# Side-chain swaps in an antibody against nitrogen regulatory protein P-II

The target was nitrogen regulatory protein P-II: MRMITAIIRPHKYDELRDALVALGIEGITKTQVAGFGRQRGQTEIYRGREYEVTDVPKLRIDVAVPSGMVDKALAEIEKVTHTGKIGDGKIFVTPLERVIRIRTGEQNENALD

The starting design was an antibody Fv: VH: QVQLKESGPGLVAPSQSLSITCTVSGFPLDTQPYNWVRQPPGKGLEWLGMIQTDGRTAYNSALKSRLSISKDNSKSQVFLKMNSLHTDDTARYYCARKYLSGLEYWGQGTTLTVSS VL: DIQMTQSPASLSASVGETVTITCRASGNVYNTVAWYQQKQGKSPQLLVYYNTVLADGVPSRFSGSGSGTQYSLKINSLQPEDFGSYYCQHTLSTPYTFGGGTKLEIK

In silico complex, binder last:
């Protein structure tokens, strides 16, 4: 069981959601976030130096997937969200120790189907 | 449709340099990494190096001192240079576009023969 | 650098048989494994990437599996067009090394 967290360009969300649903992944959590990195928002000059001071809007997408789906989910997320330009974001994969479906009490991979 | 075509000198004497051009059509160069791979006659594939979308490069550790990869995005061309050629460098040389975790599109390759 | 050790180096099988080719990585490659088919006189073609994901147009009789340091390509119900050479590759980090190859010959 893995949690896949993708930090993506906001305009890629609709396409990503549809691709994940087509794979059978329907439990998608979306969080609005701001990113600071190599993709400049604005540039300010202070005492003759250039500074990056503005965060860039991004979306955080969290999906919990069975271990057997991880490869396919990663491939599809990259495929949909890739532009090749700075600011495409990152995908993080973390192990999940326990998953519990609140409504039924189903455990682990049975809670992900 | 993406197409890759390698062009090179065909035959080169030992100790000279190789220059091979990969011409890419149907896709901008600045959106994907490009790789160079060679295959000696009757042998397996050997990864030579790559160039990232931002121009950073990485090379085969055994060949690093002799390799240089560059590109010209405006001409849609990727370049491989190899110095101090040996007869062991006789091979078919491929360029390939990396997409996700694989080399998705390959050129037909160009044969280099290094002969004294 | 991570090395890929591919076996067997050659394999003979009949049409309709199932064959398995294996690759052992010298370190964990986190399923960033690709498999290629190369027919005589042709460029390699991508079959599988991300260990288990079939490239577009690849028949479902091909499948990749494995984790950690051990990976396999399986060809179910071998067809005459499957004759050729097969290579694994990892793409975790440069250098993106290939396995030594497997020549698949049909009896």
């Amino acid at each position: 069981m893995r949690m896949i967290t993708a930090i993506i360009r906001p305009h890629k969300y609709d396409e990503l959601r549809d691709a994940l649903v087509a794979l059978g992944i329907e439990g998608i959590t979306k969080t609005q976030v701001a990113g600071f990195g190599r993709q400049r928002g604005q540039t300010e000059i202070y005492r003759g130096r250039e500074y990056e001071v503005t965060d860039v809007p991004k979306l955080r997408i969290d999906v919990a997937v069975p271990s057997g789906m991880v490869d396919k989910a990663l491939a599809e997320i990259e495929k949909v969200t890739h532009t090749g330009k700075i600011g495409d974001g990152k995908i993080f994969v973390t192990p999940l120790e326990r998953v519990i479906r609140i409504r039924t009490g189903e455990q682990n991979e049975n809670a992900l189907d | 449709q993406v197409q890759l075509k390698e062009s090179g000198p065909g035959l080169v004497a030992p100790s000279q340099s190789l220059s091979i051009t990969c011409t890419v059509s149907g896709f901008p160069l600045d959106t994907q990494p490009y790789n160079w791979v060679r295959q000696p006659p009757g042998k397996g594939l050997e990864w030579l190096g790559m160039i990232q979308t931002d121009g950073r490069t990485a090379y085969n550790s055994a060949l690093k001192s002799r390799l240089s990869i560059s590109k010209d995005n405006s001409k849609s061309q990727v370049f491989l240079k190899m110095n101090s050629l040996h007869t062991d460098d006789t091979a078919r040389y491929y360029c390939a576009r990396k997409y996700l975790s694989g080399l998705e599109y390959w050129g037909q390759g160009t044969t280099l023969t290094v002969s004294s | 650098d991570i090395q890929m050790t591919q076996s067997p180096a050659s394999l003979s099988a009949s049409v309709g048989e199932t064959v398995t080719i294996t690759c052992r990585a010298s370190g964990n490659v986190y399923n960033t494994v690709a498999w290629y088919q190369q027919k005589q006189g042709k460029s390699p073609q991508l079959l599988v990437y991300y260990n288990t994901v079939l490239a577009d147009g690849v028949p479902s009789r091909f499948s990749g599996s494995g984790s950690g340091t051990q990976y396999s390509l399986k060809i179910n119900s071998l067809q005459p067009e499957d004759f050729g050479s097969y290579y694994c590759q990892h793409t975790l980090s440069t250098p993106y090394t290939f396995g030594g190859g497997t020549k698949l010959e049909i009896k």

Numbering runs sequentially along each chain. Nothing was measured in a laboratory: every structure and outcome was computed.

The antibody sat across a target helix and an adjoining loop. On the helix, light-chain N31, N51 and T52 hydrogen-bonded to D71, Y50 hydrogen-bonded to E78 and lay against A75, and V53 covered D71, K72 and A75. Heavy-chain L100 rested on A75, E78 and K79. At the loop, heavy-chain T31 and Q32 hydrogen-bonded to H82, while D30 paired with K85.

1. The first candidate carried heavy-chain D30E in CDR-H1, where the aspartate formed a salt bridge with target K85. The swap was predicted to leave binding about unchanged, and the starting sequence remained the working design. The longer glutamate found no lasting partner, suggesting that this bridge contributed little.

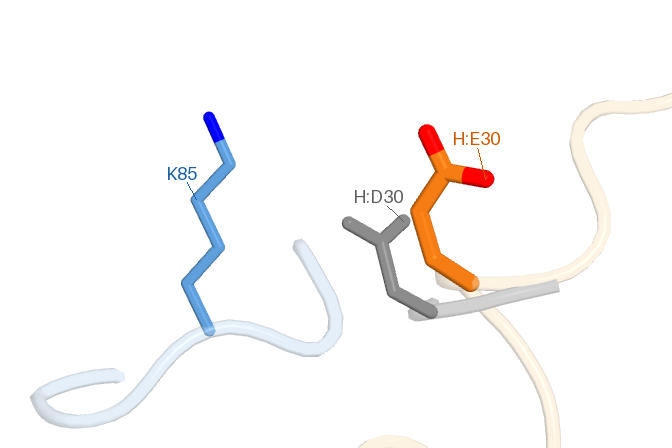
Heavy-chain D30E is shown near K85, with the old side chain gray, the new one orange and target residues blue. Throughout, dashed lines are the polar contacts of just the one model drawn; the discussion ignores those that don't recur across predictions.

2. Heavy-chain Q32R replaced a CDR-H1 glutamine that lay against target H82 and hydrogen-bonded to it. The modelled complex was likely far looser than with the working design. No reliable binding arrangement emerged. Arginine may have been too long for the site, or its charge unwelcome near target K79 and K85.

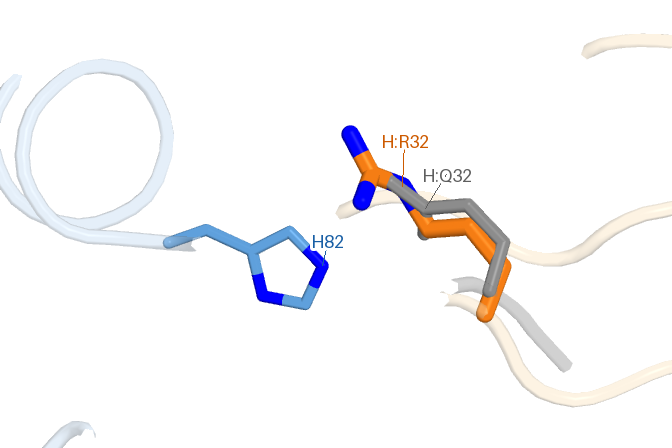
Heavy-chain Q32R is shown with target H82.

3. Light-chain Y49V shortened a framework residue that only grazed target A75. In a word, the prediction was better, and this candidate became the working design. Valine made no persistent target contact. Elsewhere, heavy-chain T53 gained a hydrogen bond to the target's G84 backbone, while light-chain N51 lost its bond to D71. Removing the ring perhaps let the antibody settle differently.

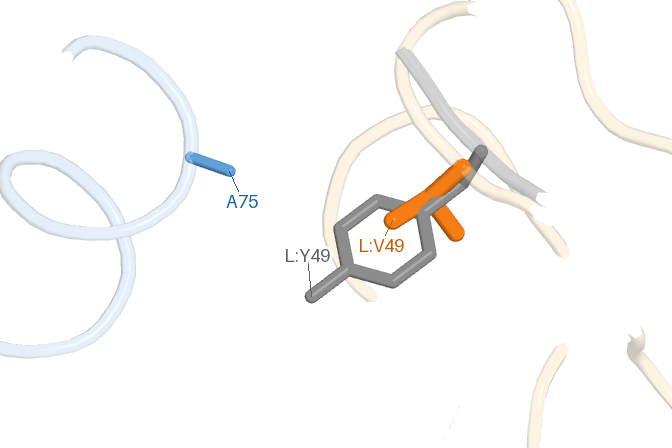
Light-chain Y49V is shown with target A75.

4. Light-chain T52S removed a methyl group from a CDR-L2 residue hydrogen-bonded to target D71. Computed binding was stronger than that of the working design, and the swap was kept alongside Y49V. Serine preserved the bond, and light-chain N51 regained its own. The smaller side chain probably gave both donors room to reach the carboxylate.

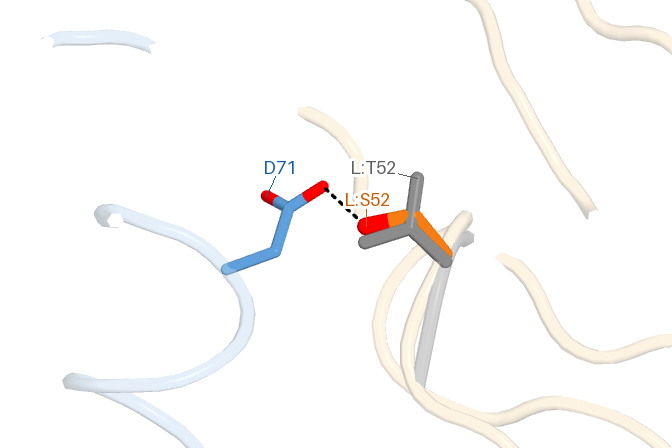
Light-chain T52S is shown with target D71.

5. Light-chain Y50V and N51S came together in CDR-L2. The tyrosine had lain against target A75 and E78 and hydrogen-bonded to E78, while the asparagine bonded to D71. Carrying both, the antibody was severely impaired in predicted binding, and could not be placed with confidence. The shorter side chains may have fallen short of the helix, though their effects could not be separated.

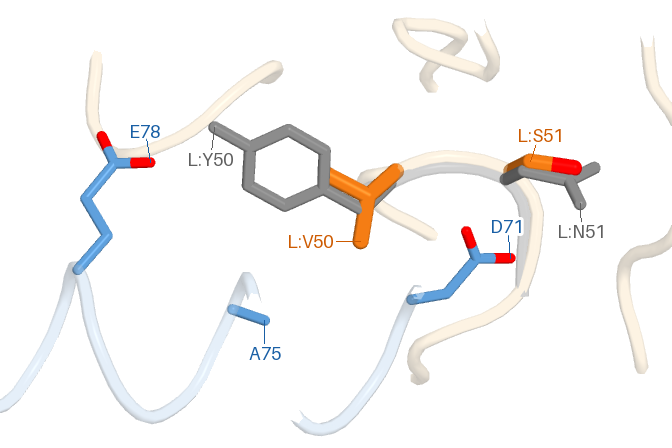
Light-chain Y50V and N51S are overlaid on the earlier design's pose, with target D71, A75 and E78.

6. Light-chain N31D altered a CDR-L1 asparagine that nestled against target D71 and hydrogen-bonded to it. Modelled recognition was poorer than with the working design. Aspartate still touched D71, but the hydrogen bond was gone. A donor had become a negative charge beside another, which presumably cost more than the similar shape could repay.

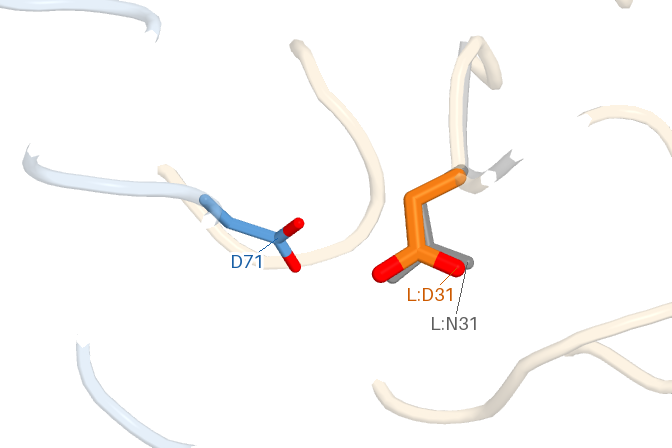
Light-chain N31D is shown with target D71.

7. Light-chain N31V put valine in place of the same partner of target D71. Against the working design, it was predicted to leave a much poorer binder, and no dependable pose was found. Valine brought no charge, yet like aspartate it could not donate a side-chain hydrogen bond, suggesting that the position needed a polar donor.

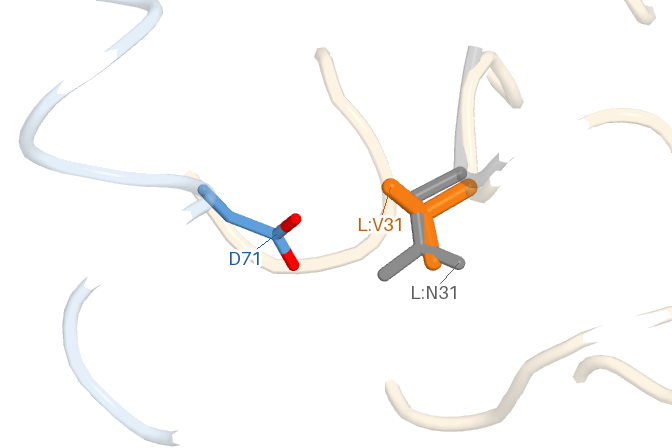
Light-chain N31V is overlaid on the earlier design's pose, with target D71.

8. Heavy-chain Y99D replaced a CDR-H3 tyrosine that leaned on target K79. The predicted complex was much looser than with the working design. Aspartate formed no salt bridge or other stable contact. Heavy-chain L100 also lost target A75, and light-chain Y50 stopped packing against E78. The ring had probably both covered the lysine and supported its neighbors.

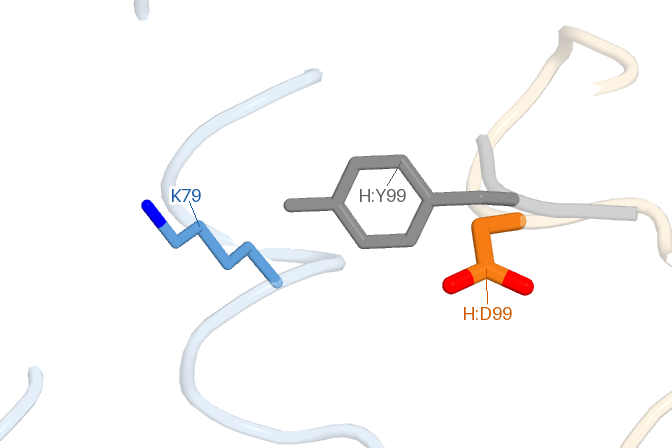
Heavy-chain Y99D is shown with target K79.

9. Heavy-chain Q32E and L100E changed the glutamine bonded to target H82 and the CDR-H3 leucine resting on A75, E78 and K79. The computed verdict was far worse than the working design, with no trustworthy pose. A carboxylate pressed against A75 and acidic E78 was a plausible cause, although this candidate alone could not apportion the loss.

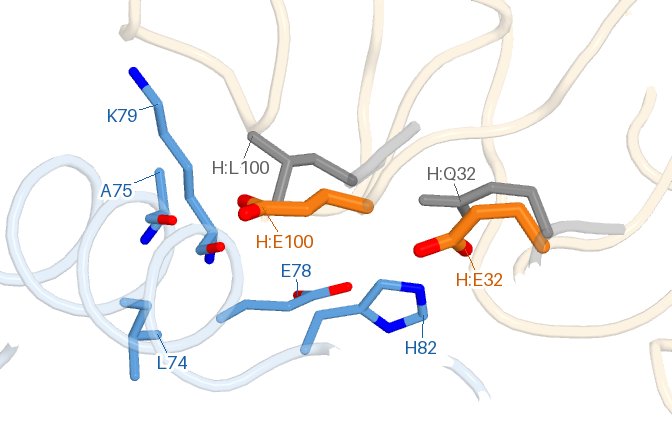
Heavy-chain Q32E and L100E are overlaid on the earlier design's pose, with target L74, A75, E78, K79 and H82.

10. Heavy-chain Q32E was next paired with heavy-chain T53N in CDR-H2. The glutamine had bonded to target H82, while the threonine now only brushed G84. Predicted binding was stronger than that of the working design, and both swaps were carried forward. E32 kept the packing and hydrogen bond at H82, and N53 bonded to the G84 backbone, perhaps through its longer reach. Neither swap could be credited alone, but the tolerance of E32 here pointed to L100E as the previous candidate's liability.

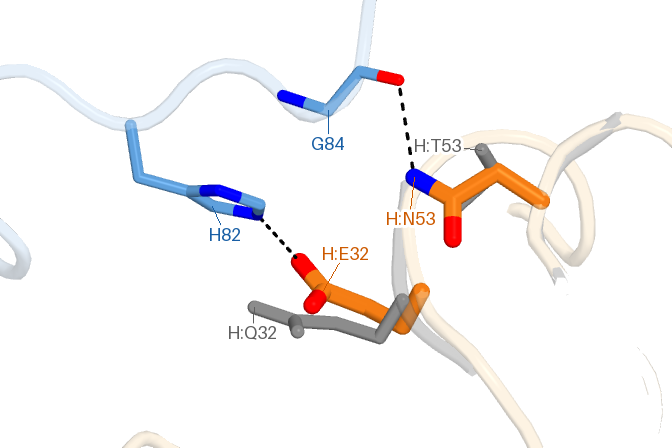
Heavy-chain Q32E and T53N are shown with target H82 and G84.

11. Heavy-chain L100I was combined with light-chain S52P. The leucine had covered target A75 and E78, and the serine had bonded to D71. Relative to the working design, modelled binding was heavily impaired, and the antibody's position was uncertain. Proline removed a donor and constrained the backbone, while isoleucine branched closer to the main chain. Either could have spoiled the fit.

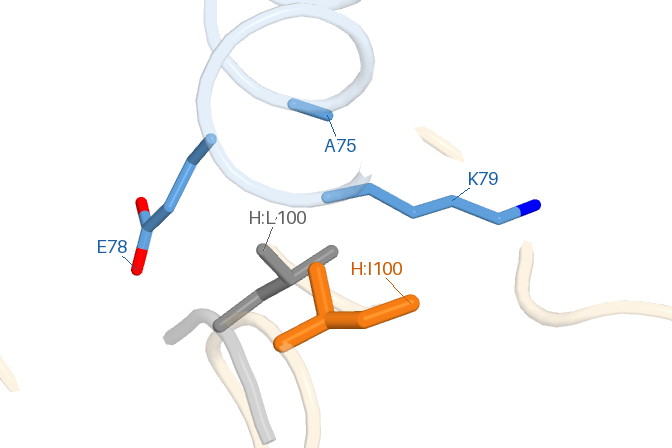
Heavy-chain L100I is overlaid on the earlier design's pose, with target A75, E78 and K79.

12. Light-chain Y50F removed just the hydroxyl from the tyrosine that lay over target A75 and E78 and bonded to E78. Predicted recognition was far poorer than with the working design. The ring kept A75 but lost E78 entirely, and heavy-chain L100 traded target A75 for K79. The hydroxyl therefore appeared to anchor this part of the interface.

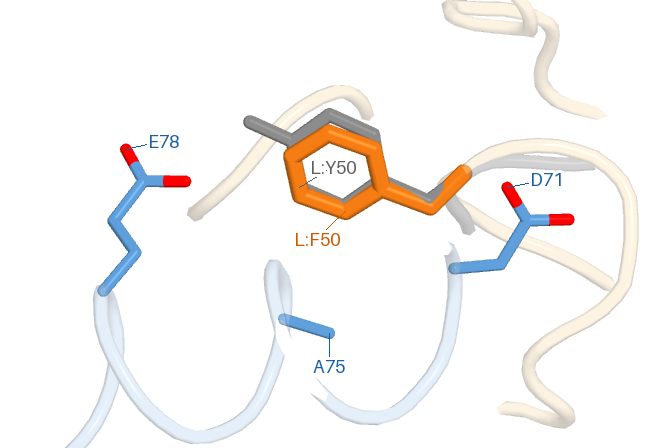
Light-chain Y50F is shown with target D71, A75 and E78.

13. Light-chain N51D replaced another asparagine hydrogen-bonded to target D71. It was expected to leave a far poorer binder than the working design. The bond gave way to two neighboring negative charges, and light-chain Y50 lost its packing on target E78. As at light-chain 31, repulsion and a missing donor were the likely causes.

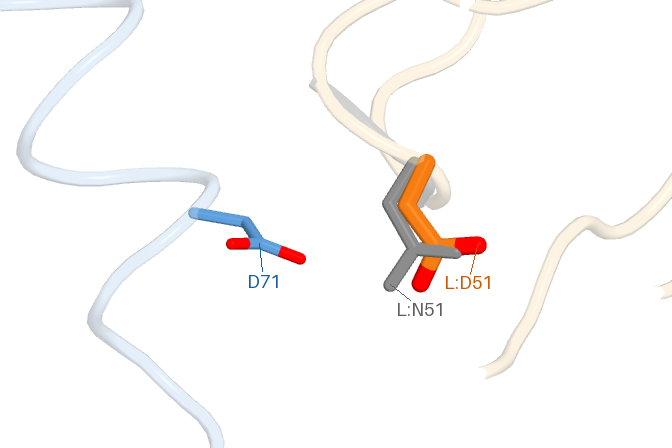
Light-chain N51D is shown with target D71.

14. Light-chain Y50S and D56S changed the tyrosine engaging target A75 and E78 and a CDR-L2 aspartate with no lasting target contact. The modelled complex was likely far looser than with the working design. S50 only skimmed D71 and A75, S56 stayed unengaged, and heavy-chain L100 again shifted from target A75 to K79. Although not isolated, Y50S was the likelier cause, its hydroxyl lacking the reach to meet E78.

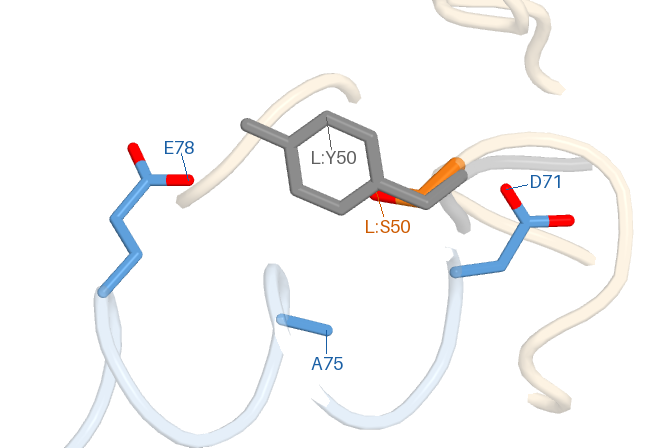
Light-chain Y50S is shown with target D71, A75 and E78.

15. Heavy-chain L100F enlarged the leucine resting on target A75 and E78. In short, the prediction was much worse than the working design. Phenylalanine lay against E78 and K79 but missed A75, and light-chain Y50 lost its packing on E78. The ring was probably too bulky for the space the two residues shared.

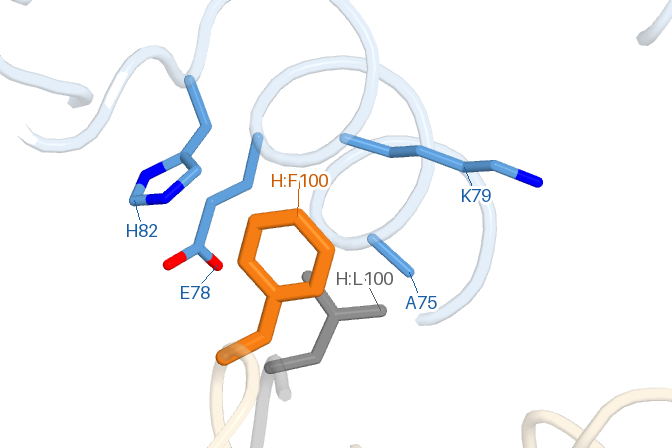
Heavy-chain L100F is shown with target A75, E78, K79 and H82.

The best design was candidate 10, combining light-chain Y49V and T52S with heavy-chain Q32E and T53N: VH: QVQLKESGPGLVAPSQSLSITCTVSGFPLDTEPYNWVRQPPGKGLEWLGMIQNDGRTAYNSALKSRLSISKDNSKSQVFLKMNSLHTDDTARYYCARKYLSGLEYWGQGTTLTVSS VL: DIQMTQSPASLSASVGETVTITCRASGNVYNTVAWYQQKQGKSPQLLVVYNSVLADGVPSRFSGSGSGTQYSLKINSLQPEDFGSYYCQHTLSTPYTFGGGTKLEIK

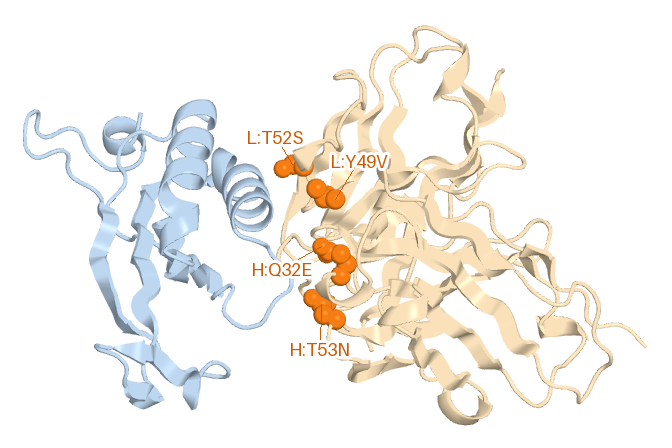
The whole final complex shows the target in pale blue, the antibody in pale orange and the side chains changed from the start as orange spheres.

Its predicted binding was far better than at the start, though the modelled interface was only moderately certain and placed heavy-chain R56 near the like-charged target R38.

Overall, the predictions favored neutral hydrogen-bond donors around target D71: asparagine at light-chain 31 and 51, and serine at 52. Across A75, E78 and K79, they favored tyrosine at light-chain 50, with both its reach and its hydroxyl, and leucine at heavy-chain 100 beside tyrosine at 99. Behind these, valine was preferred to tyrosine at light-chain 49. At H82 and G84, they favored heavy-chain E32 and N53 as a pair, while the salt bridge to K85 seemed dispensable. The features to avoid were acidic side chains facing D71, lost donors to D71 or E78, aspartate at heavy-chain 99, and oversized residues at heavy-chain 32 or 100.